# Mutations in a minibinder against a YdhG-like protein

The target was a YdhG-like domain-containing protein from the Terrabacteria group.

Target sequence: MNEIDQYILQYPLELQHKLQEIRNIIKEAAPEATEKISWRMPTFYLNGNLVHFALHKAHIGFYPGAEGVEQFKHKLGDYKYSKGAIQFPLSKPLPKELITEIVKFRVVENNNK

Starting binder: MYKVILERLSENTWKLEISSGGKYIVKAIIKKRKSKNGEIYYDADIAIKNLETGKVLFVPLDLADSIEEVIAMGIEYLENAEEFEQ

Modelled complex:
Amino acid sequence: MNEIDQYILQYPLELQHKLQEIRNIIKEAAPEATEKISWRMPTFYLNGNLVHFALHKAHIGFYPGAEGVEQFKHKLGDYKYSKGAIQFPLSKPLPKELITEIVKFRVVENNNK
Amino acid sequence: MYKVILERLSENTWKLEISSGGKYIVKAIIKKRKSKNGEIYYDADIAIKNLETGKVLFVPLDLADSIEEVIAMGIEYLENAEEFEQ
């Protein structure tokens, strides 16, 4: 059982399903990335930290880094975002295609470092 | 015992510093933002500085519902700074 499994298991089953959903979207988009905990958050790693995600009270925080947010902010619609984080409300379906695009952008970015 | 300094730089921007007399401090720039729905939130650019080495760690960027929440996050980062530096 890896560290991300342990992170997910601490939450109620409904939340576990949602956390597994975003984890699987990221894993599918970045099949060569490895999983770890960094900053106390589930983290995907590929030539450096790739993306993080974490459960908050009413949303999942997605942390693709500043360039990941900047390059995609025209596609964020009503999602709240900071310089390096995007909030996905727990009340809404995860935007699988958007997350996939952002992760693939970050994969290309990290492979060019 | 935490020393919290919050300085307003402009209508929507604050500078935050948190220290406890140890070797780490937390610094943040906080920006008030408004979502498309009119919801107010705060974009915080948070860093941890090791005063003995000068090393700076940039926290993955967070947002918050209030300045109080940013301060609470900053205190948590300060309390655990040695763990995050490793």
């Amino acid at each position: 059982m890896n560290e991300i499994d342990q992170y997910i298991l601490q939450y109620p089953l409904e939340l576990q399903h949602k956390l597994q959903e975003i984890r699987n979207i990221i894993k599918e988009a970045a099949p060569e990335a490895t999983e770890k905990i960094s900053w106390r958050m589930p983290t995907f790693y590929l030539n450096g930290n790739l993306v993080h995600f974490a459960l908050h009270k009413a949303h999942i925080g997605f942390y693709p880094g500043a360039e990941g947010v900047e390059q995609f902010k025209h596609k964020l619609g009503d999602y709240k975002y900071s310089k390096g984080a995007i909030q996905f409300p727990l009340s809404k379906p995860l935007p699988k295609e958007l997350i996939t695009e952002i992760v693939k952008f970050r994969v290309v970015e990290n492979n060019n470092k | 015992m935490y020393k919290v300094i919050l300085e307003r730089l402009s209508e929507n921007t604050w500078k935050l510093e948190i220290s406890s007399g140890g070797k780490y401090i937390v610094k943040a720039i906080i920006k008030k933002r408004k979502s498309k729905n009119g919801e107010i939130y705060y974009d915080a650019d948070i860093a941890i500085k090791n005063l003995e080495t000068g090393k700076v760690l940039f926290v993955p960027l967070d947002l918050a519902d209030s300045i109080e929440e940013v301060i609470a996050m900053g205190i948590e980062y300060l309390e655990n700074a040695e763990e995050f530096e490793q």

All structures and outcomes here were computed, and none was verified in the laboratory.

## Step 1: valine 59 to proline

Changing binder valine 59 to proline was predicted to be beneficial, and the variant replaced the starting design as the reference. Both residues lay against target Trp39, so the contacts did not explain the gain. Proline restricts the backbone and may have steadied this binder loop.

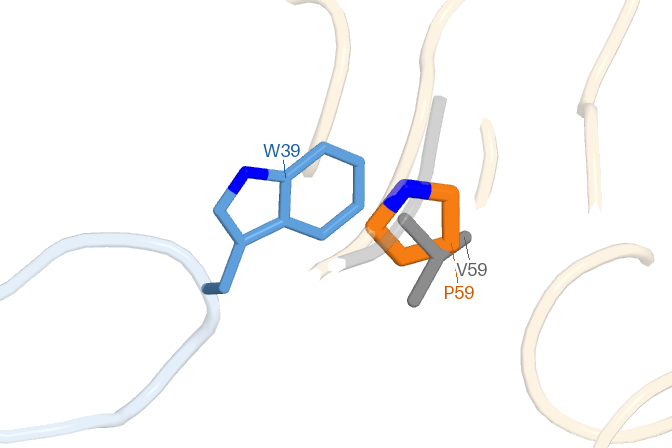
Valine 59 to proline beside target Trp39, with the old side chain gray, the new one orange and the target blue. Throughout, dashed lines are the polar contacts of just the one model drawn; some don't hold up in repeat predictions, and the text doesn't count them.

## Step 2: phenylalanine 84 to histidine

Phenylalanine 84 to histidine was predicted to be deleterious and was dropped. In the binder's helix, Phe84 had rested against target Trp39 and Arg40. Histidine stayed on Trp39 and hydrogen-bonded to its backbone but lost Arg40, suggesting that a smaller, polar ring covered this patch less well.

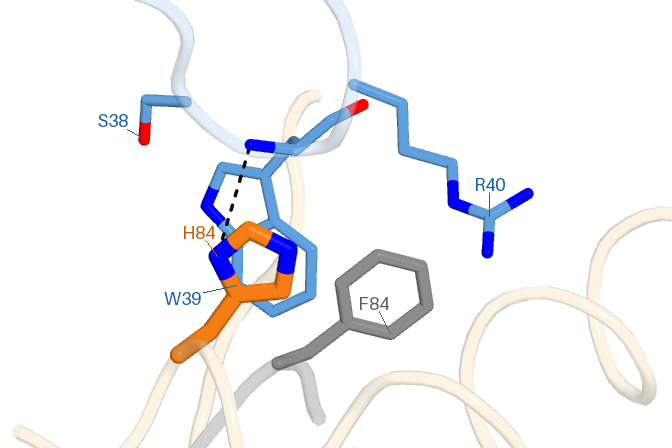
Phenylalanine 84 to histidine, with target Ser38, Trp39 and Arg40.

## Step 3: proline 60 to tryptophan, leucine 61 to isoleucine

Together, proline 60 to tryptophan and leucine 61 to isoleucine were predicted to be strongly deleterious, so the reference stood. Binder Pro60 had nestled among target Trp39, Met41, His52 and Tyr63, while its loop neighbour Leu61 only grazed the target. The variant could not be placed reliably. Tryptophan may have been too bulky, but neither mutation was tested alone.

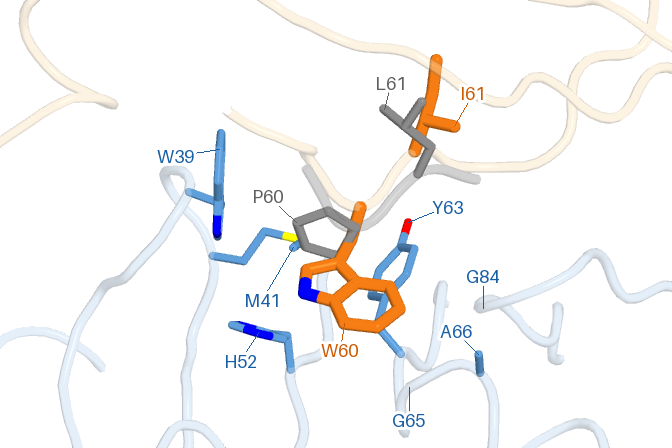
Proline 60 to tryptophan and leucine 61 to isoleucine, near target Trp39, Met41, His52 and Tyr63.

## Step 4: leucine 63 to isoleucine

The prediction for leucine 63 to isoleucine was neutral, leaving the reference unchanged. On a binder strand, isoleucine retained leucine's contacts with target Lys80, Tyr81, Ser82 and Gln87 and also reached Ala85. This surface apparently accepted either hydrophobic shape.

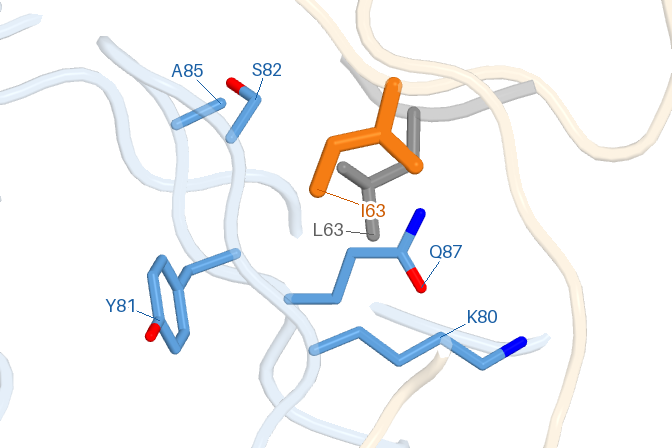
Leucine 63 to isoleucine among target Lys80, Tyr81, Ser82, Ala85 and Gln87.

## Step 5: leucine 63 to isoleucine, aspartate 65 to asparagine

Pairing leucine 63 to isoleucine with aspartate 65 to asparagine was predicted to be neutral, and neither was kept. Binder Ile63 covered the same residues as leucine. In the adjoining loop, Asp65 had only brushed target Lys80 and asparagine found no lasting partner, so there was probably little to lose.

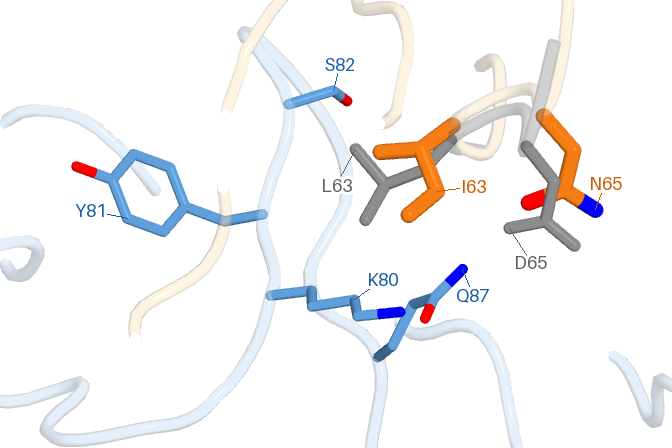
Leucine 63 to isoleucine and aspartate 65 to asparagine, with target Lys80, Tyr81, Ser82 and Gln87.

## Step 6: leucine 61 to alanine, leucine 63 to phenylalanine

Leucine 61 to alanine with leucine 63 to phenylalanine was predicted to be neutral, and the reference remained. Binder Ala61 met target Lys83, and Phe63 occupied leucine's patch plus target Ala85. Binder Asp43 lost its hydrogen bond to the Lys83 backbone, so gains and losses may have cancelled.

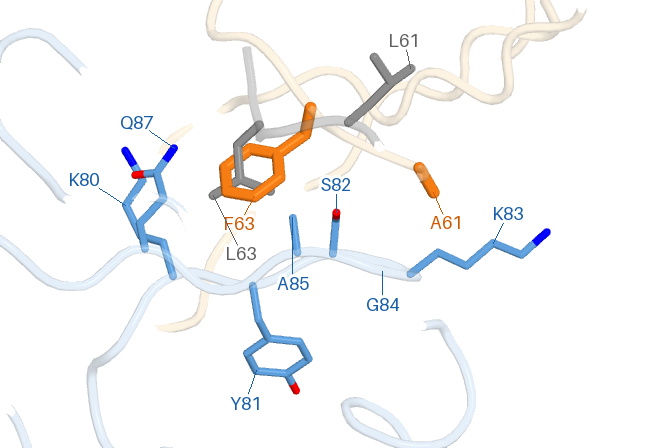
Leucine 61 to alanine and leucine 63 to phenylalanine, with target Lys80 through Ala85 and Gln87.

## Step 7: aspartate 45 to proline, leucine 63 to glutamate

Combining aspartate 45 to proline with leucine 63 to glutamate was predicted to be severely deleterious, and both were discarded. Binder Asp45 had formed a salt bridge with target Lys83, and Leu63 had covered the patch around target Tyr81. No dependable binding arrangement emerged. Proline could have disrupted its strand, or glutamate could have resisted burial; their effects were not separated.

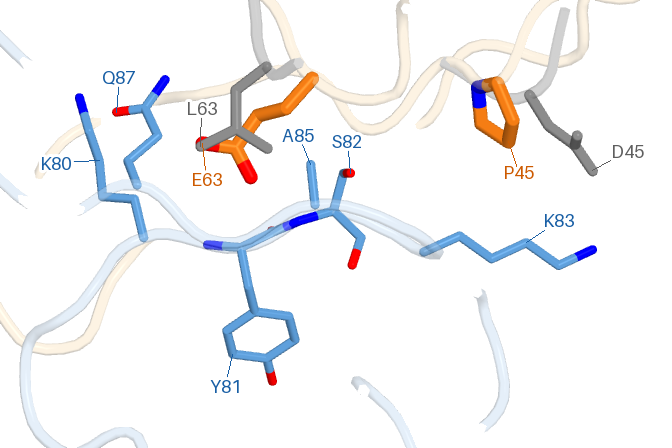
Aspartate 45 to proline and leucine 63 to glutamate, overlaid on the reference's pose near target Lys80, Tyr81, Lys83 and Gln87.

## Step 8: phenylalanine 84 to leucine

Phenylalanine 84 to leucine was predicted to be deleterious and was set aside. Leucine still touched target Trp39 and Arg40, although binder Asp43 and Asp45 lost their bonds to target Lys83. Taken with the histidine result, this suggested a preference for a large, nonpolar aromatic face, which suits tryptophan and arginine neighbours.

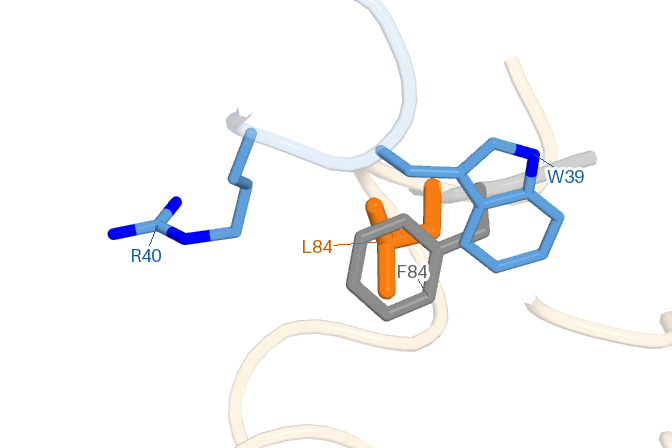
Phenylalanine 84 to leucine beside target Trp39 and Arg40.

## Step 9: aspartate 43 to asparagine

Aspartate 43 to asparagine, predicted to be beneficial, joined Pro59 in the reference. This binder strand position stayed against target Ser82 but lost its hydrogen bond to the Lys83 backbone. Binder Leu61 settled against target His56 and Tyr63, and binder Glu39 against target Lys80, while the salt bridge from binder Asp45 disappeared. These mixed shifts offered no clear explanation.

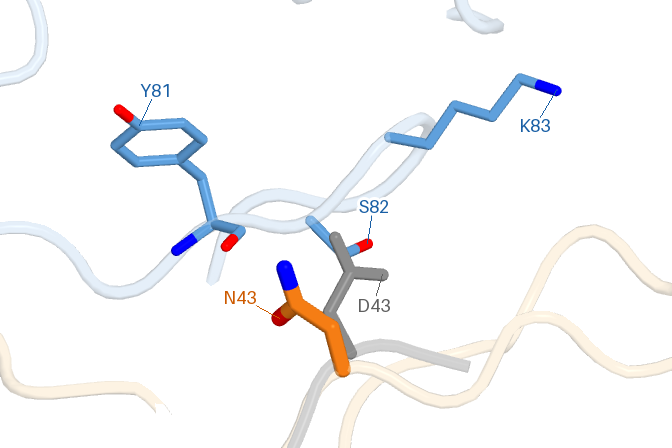
Aspartate 43 to asparagine, with target Tyr81, Ser82 and Lys83.

## Step 10: arginine 33 to leucine, proline 59 to tryptophan

Arginine 33 to leucine plus proline 59 to tryptophan was predicted to be highly deleterious, so neither was retained. Binder Arg33, on a strand, had made no consistent target contact, whereas Pro59 had leaned on target Trp39. The variant's placement was uncertain. Losing proline may have unsettled the loop, though this step alone could not assign the cause.

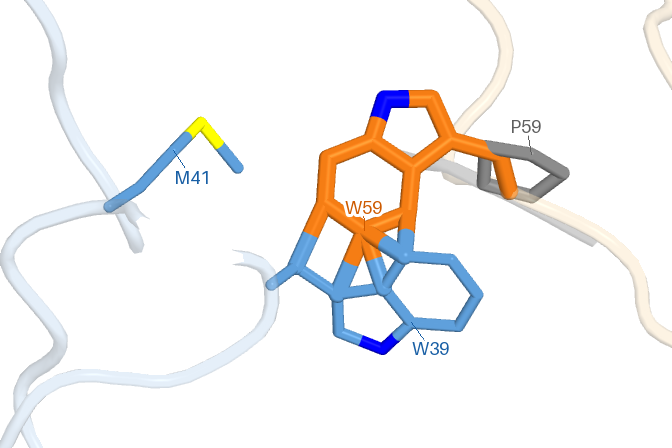
Proline 59 to tryptophan near target Trp39 and Met41.

## Step 11: leucine 61 to serine, leucine 63 to isoleucine

Leucine 61 to serine and leucine 63 to isoleucine were jointly predicted to be beneficial, and both entered the reference. Binder position 61 traded contacts with target His56 and Tyr63 for a hydrogen bond to Ser82 and contact with Lys83. Binder Asp62 switched its hydrogen bond from target Ser82 to Tyr63, while binder Ile63 kept leucine's patch except target Lys80. Because isoleucine alone had been neutral on an earlier reference, the small, polar serine seemed the likelier contributor.

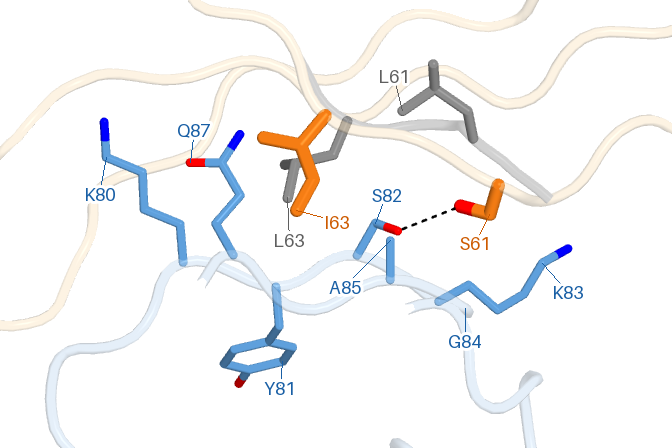
Leucine 61 to serine and leucine 63 to isoleucine, with target Lys80 through Ala85 and Gln87.

## Step 12: proline 59 to leucine

For proline 59 to leucine, the predicted effect was strongly deleterious, and proline stayed. Leucine still met target Trp39, but binder Pro60 came away from target Met41 and Tyr63, and binder Ile48 from Trp39. Consistent with the valine and tryptophan variants, proline probably mattered because it shaped the loop and positioned its neighbours.

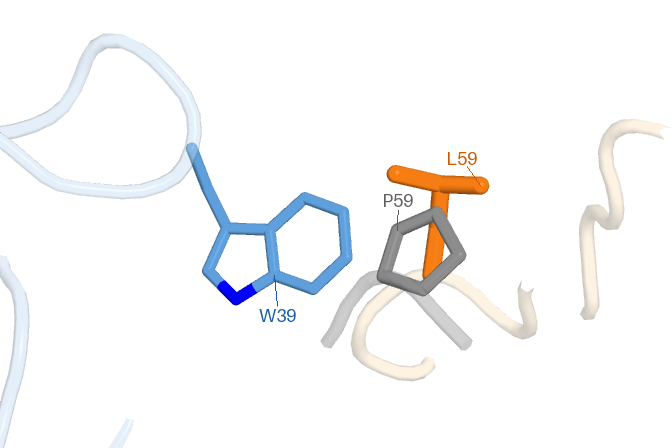
Proline 59 to leucine beside target Trp39.

## Step 13: asparagine 80 to tryptophan, phenylalanine 84 to methionine

Asparagine 80 to tryptophan with phenylalanine 84 to methionine was predicted to be severely deleterious and was not adopted. On the binder's helix, Trp80 lay against target Trp39 and Arg40 but lacked asparagine's hydrogen bond to Arg40, and Met84 no longer held either residue. Binder Ile48 and Leu57 also left Trp39, and binder Glu76 lost its salt bridge to Arg40. The pair appeared to disturb the whole cluster.

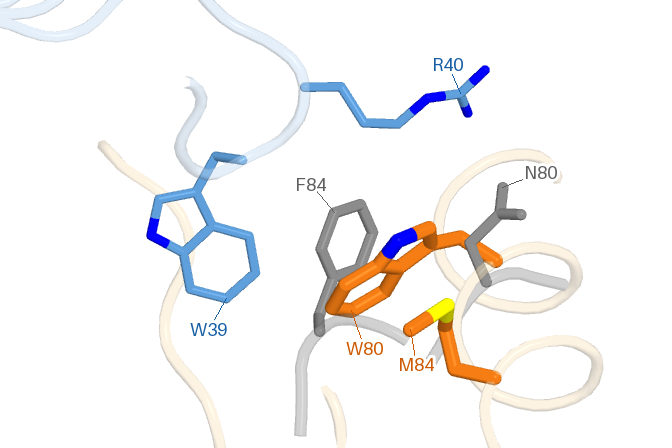
Asparagine 80 to tryptophan and phenylalanine 84 to methionine, with target Trp39 and Arg40.

## Step 14: lysine 31 to glutamate

Lysine 31 to glutamate was predicted to be neutral and was not carried forward. Neither residue at this binder strand position engaged the target steadily, which probably made the charge reversal tolerable. New hydrogen bonds from binder Arg33 and Asn43 to the target backbone brought no evident advantage.

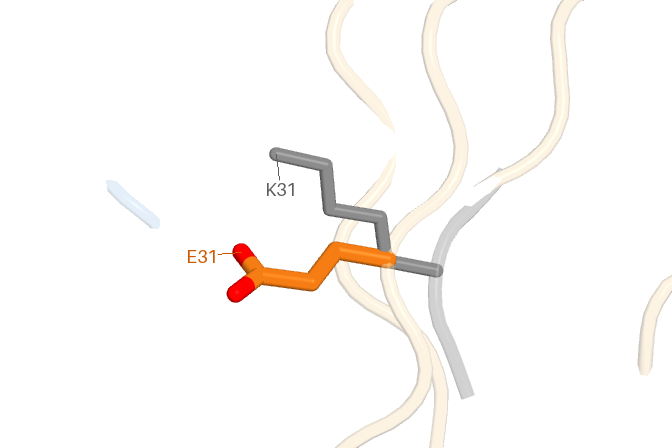
Lysine 31 to glutamate, with no target residue near enough to draw.

## Step 15: arginine 33 to leucine

On its own, arginine 33 to leucine was predicted to be neutral, so the reference held. Arginine had skimmed target Tyr81, whereas leucine sat against Ser82. Binder Asn43 gained hydrogen bonds to target Ser82 and the Lys83 backbone as binder Ser61 lost hold of both residues. This tolerance pointed to proline 59 to tryptophan as the likely cause in step 10.

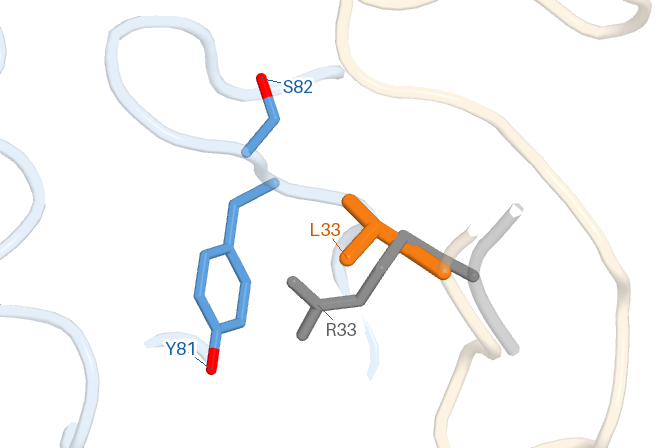
Arginine 33 to leucine near target Tyr81 and Ser82.

## Step 16: tyrosine 41 to asparagine

Tyrosine 41 to asparagine was predicted to be strongly deleterious and was rejected. From a binder strand, Tyr41 had lain along target Lys80 and hydrogen-bonded to the Tyr81 backbone. Asparagine scarcely reached Lys80, and binder Ser61 lost its contacts with target Ser82 and Lys83. The shorter side chain presumably could not replace tyrosine's ring and reach.

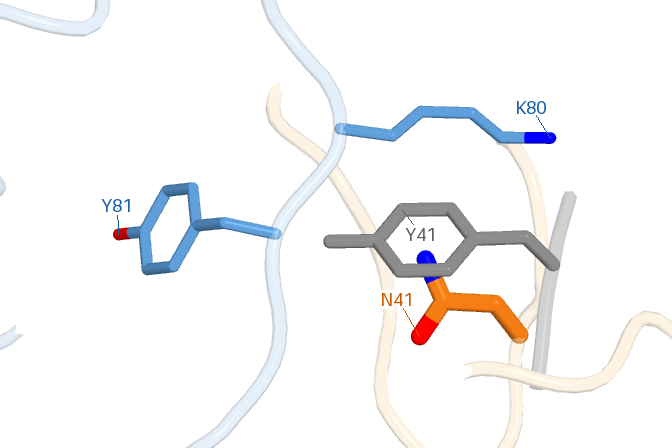
Tyrosine 41 to asparagine beside target Lys80 and Tyr81.

## The resulting design

The best design came from step 11 and carried valine 59 to proline, aspartate 43 to asparagine, leucine 61 to serine and leucine 63 to isoleucine. Together these were predicted to be strongly beneficial relative to the start, and the interface was modelled with confidence.

Final binder: MYKVILERLSENTWKLEISSGGKYIVKAIIKKRKSKNGEIYYNADIAIKNLETGKVLFPPSDIADSIEEVIAMGIEYLENAEEFEQ

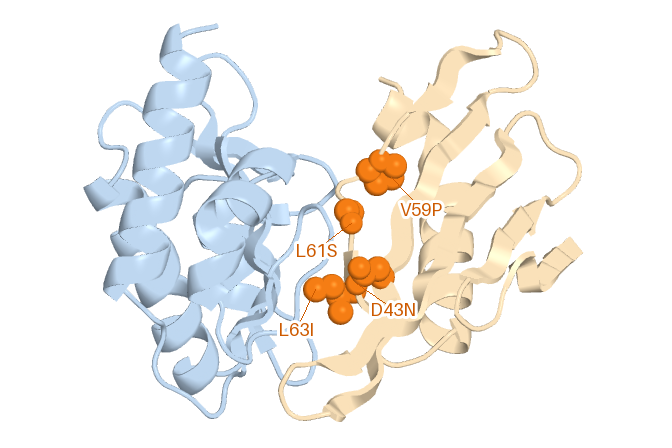
The final complex, with the target pale blue, the binder pale orange and the mutated side chains as orange spheres.

## What this target wanted from a binder

Around target Trp39, the predictions favored a hydrophobic enclosure built from binder Ile48, Leu57, Pro59, Pro60, Tyr77 and Phe84. Rigid proline was preferred at position 59, and a nonpolar aromatic ring at 84. Target Arg40 was met by binder Phe84, a hydrogen bond from Asn80 and salt bridges from Glu76 and Glu83, though those acids were never varied.

Along target Lys80 to Gln87, the predictions favored binder tyrosine at 41, an uncharged amide at 43, probably a small hydrogen-bonding residue at 61, and a hydrophobic side chain at 63, where shape mattered little. Binder Glu39 and Asp65 complemented the charge of target Lys80.

The predictions disfavored replacing binder Pro59 or shrinking Tyr41 or Phe84. Tryptophan at 60 or 80, proline at 45 and glutamate at 63 also looked best avoided, although each was tested only alongside another mutation.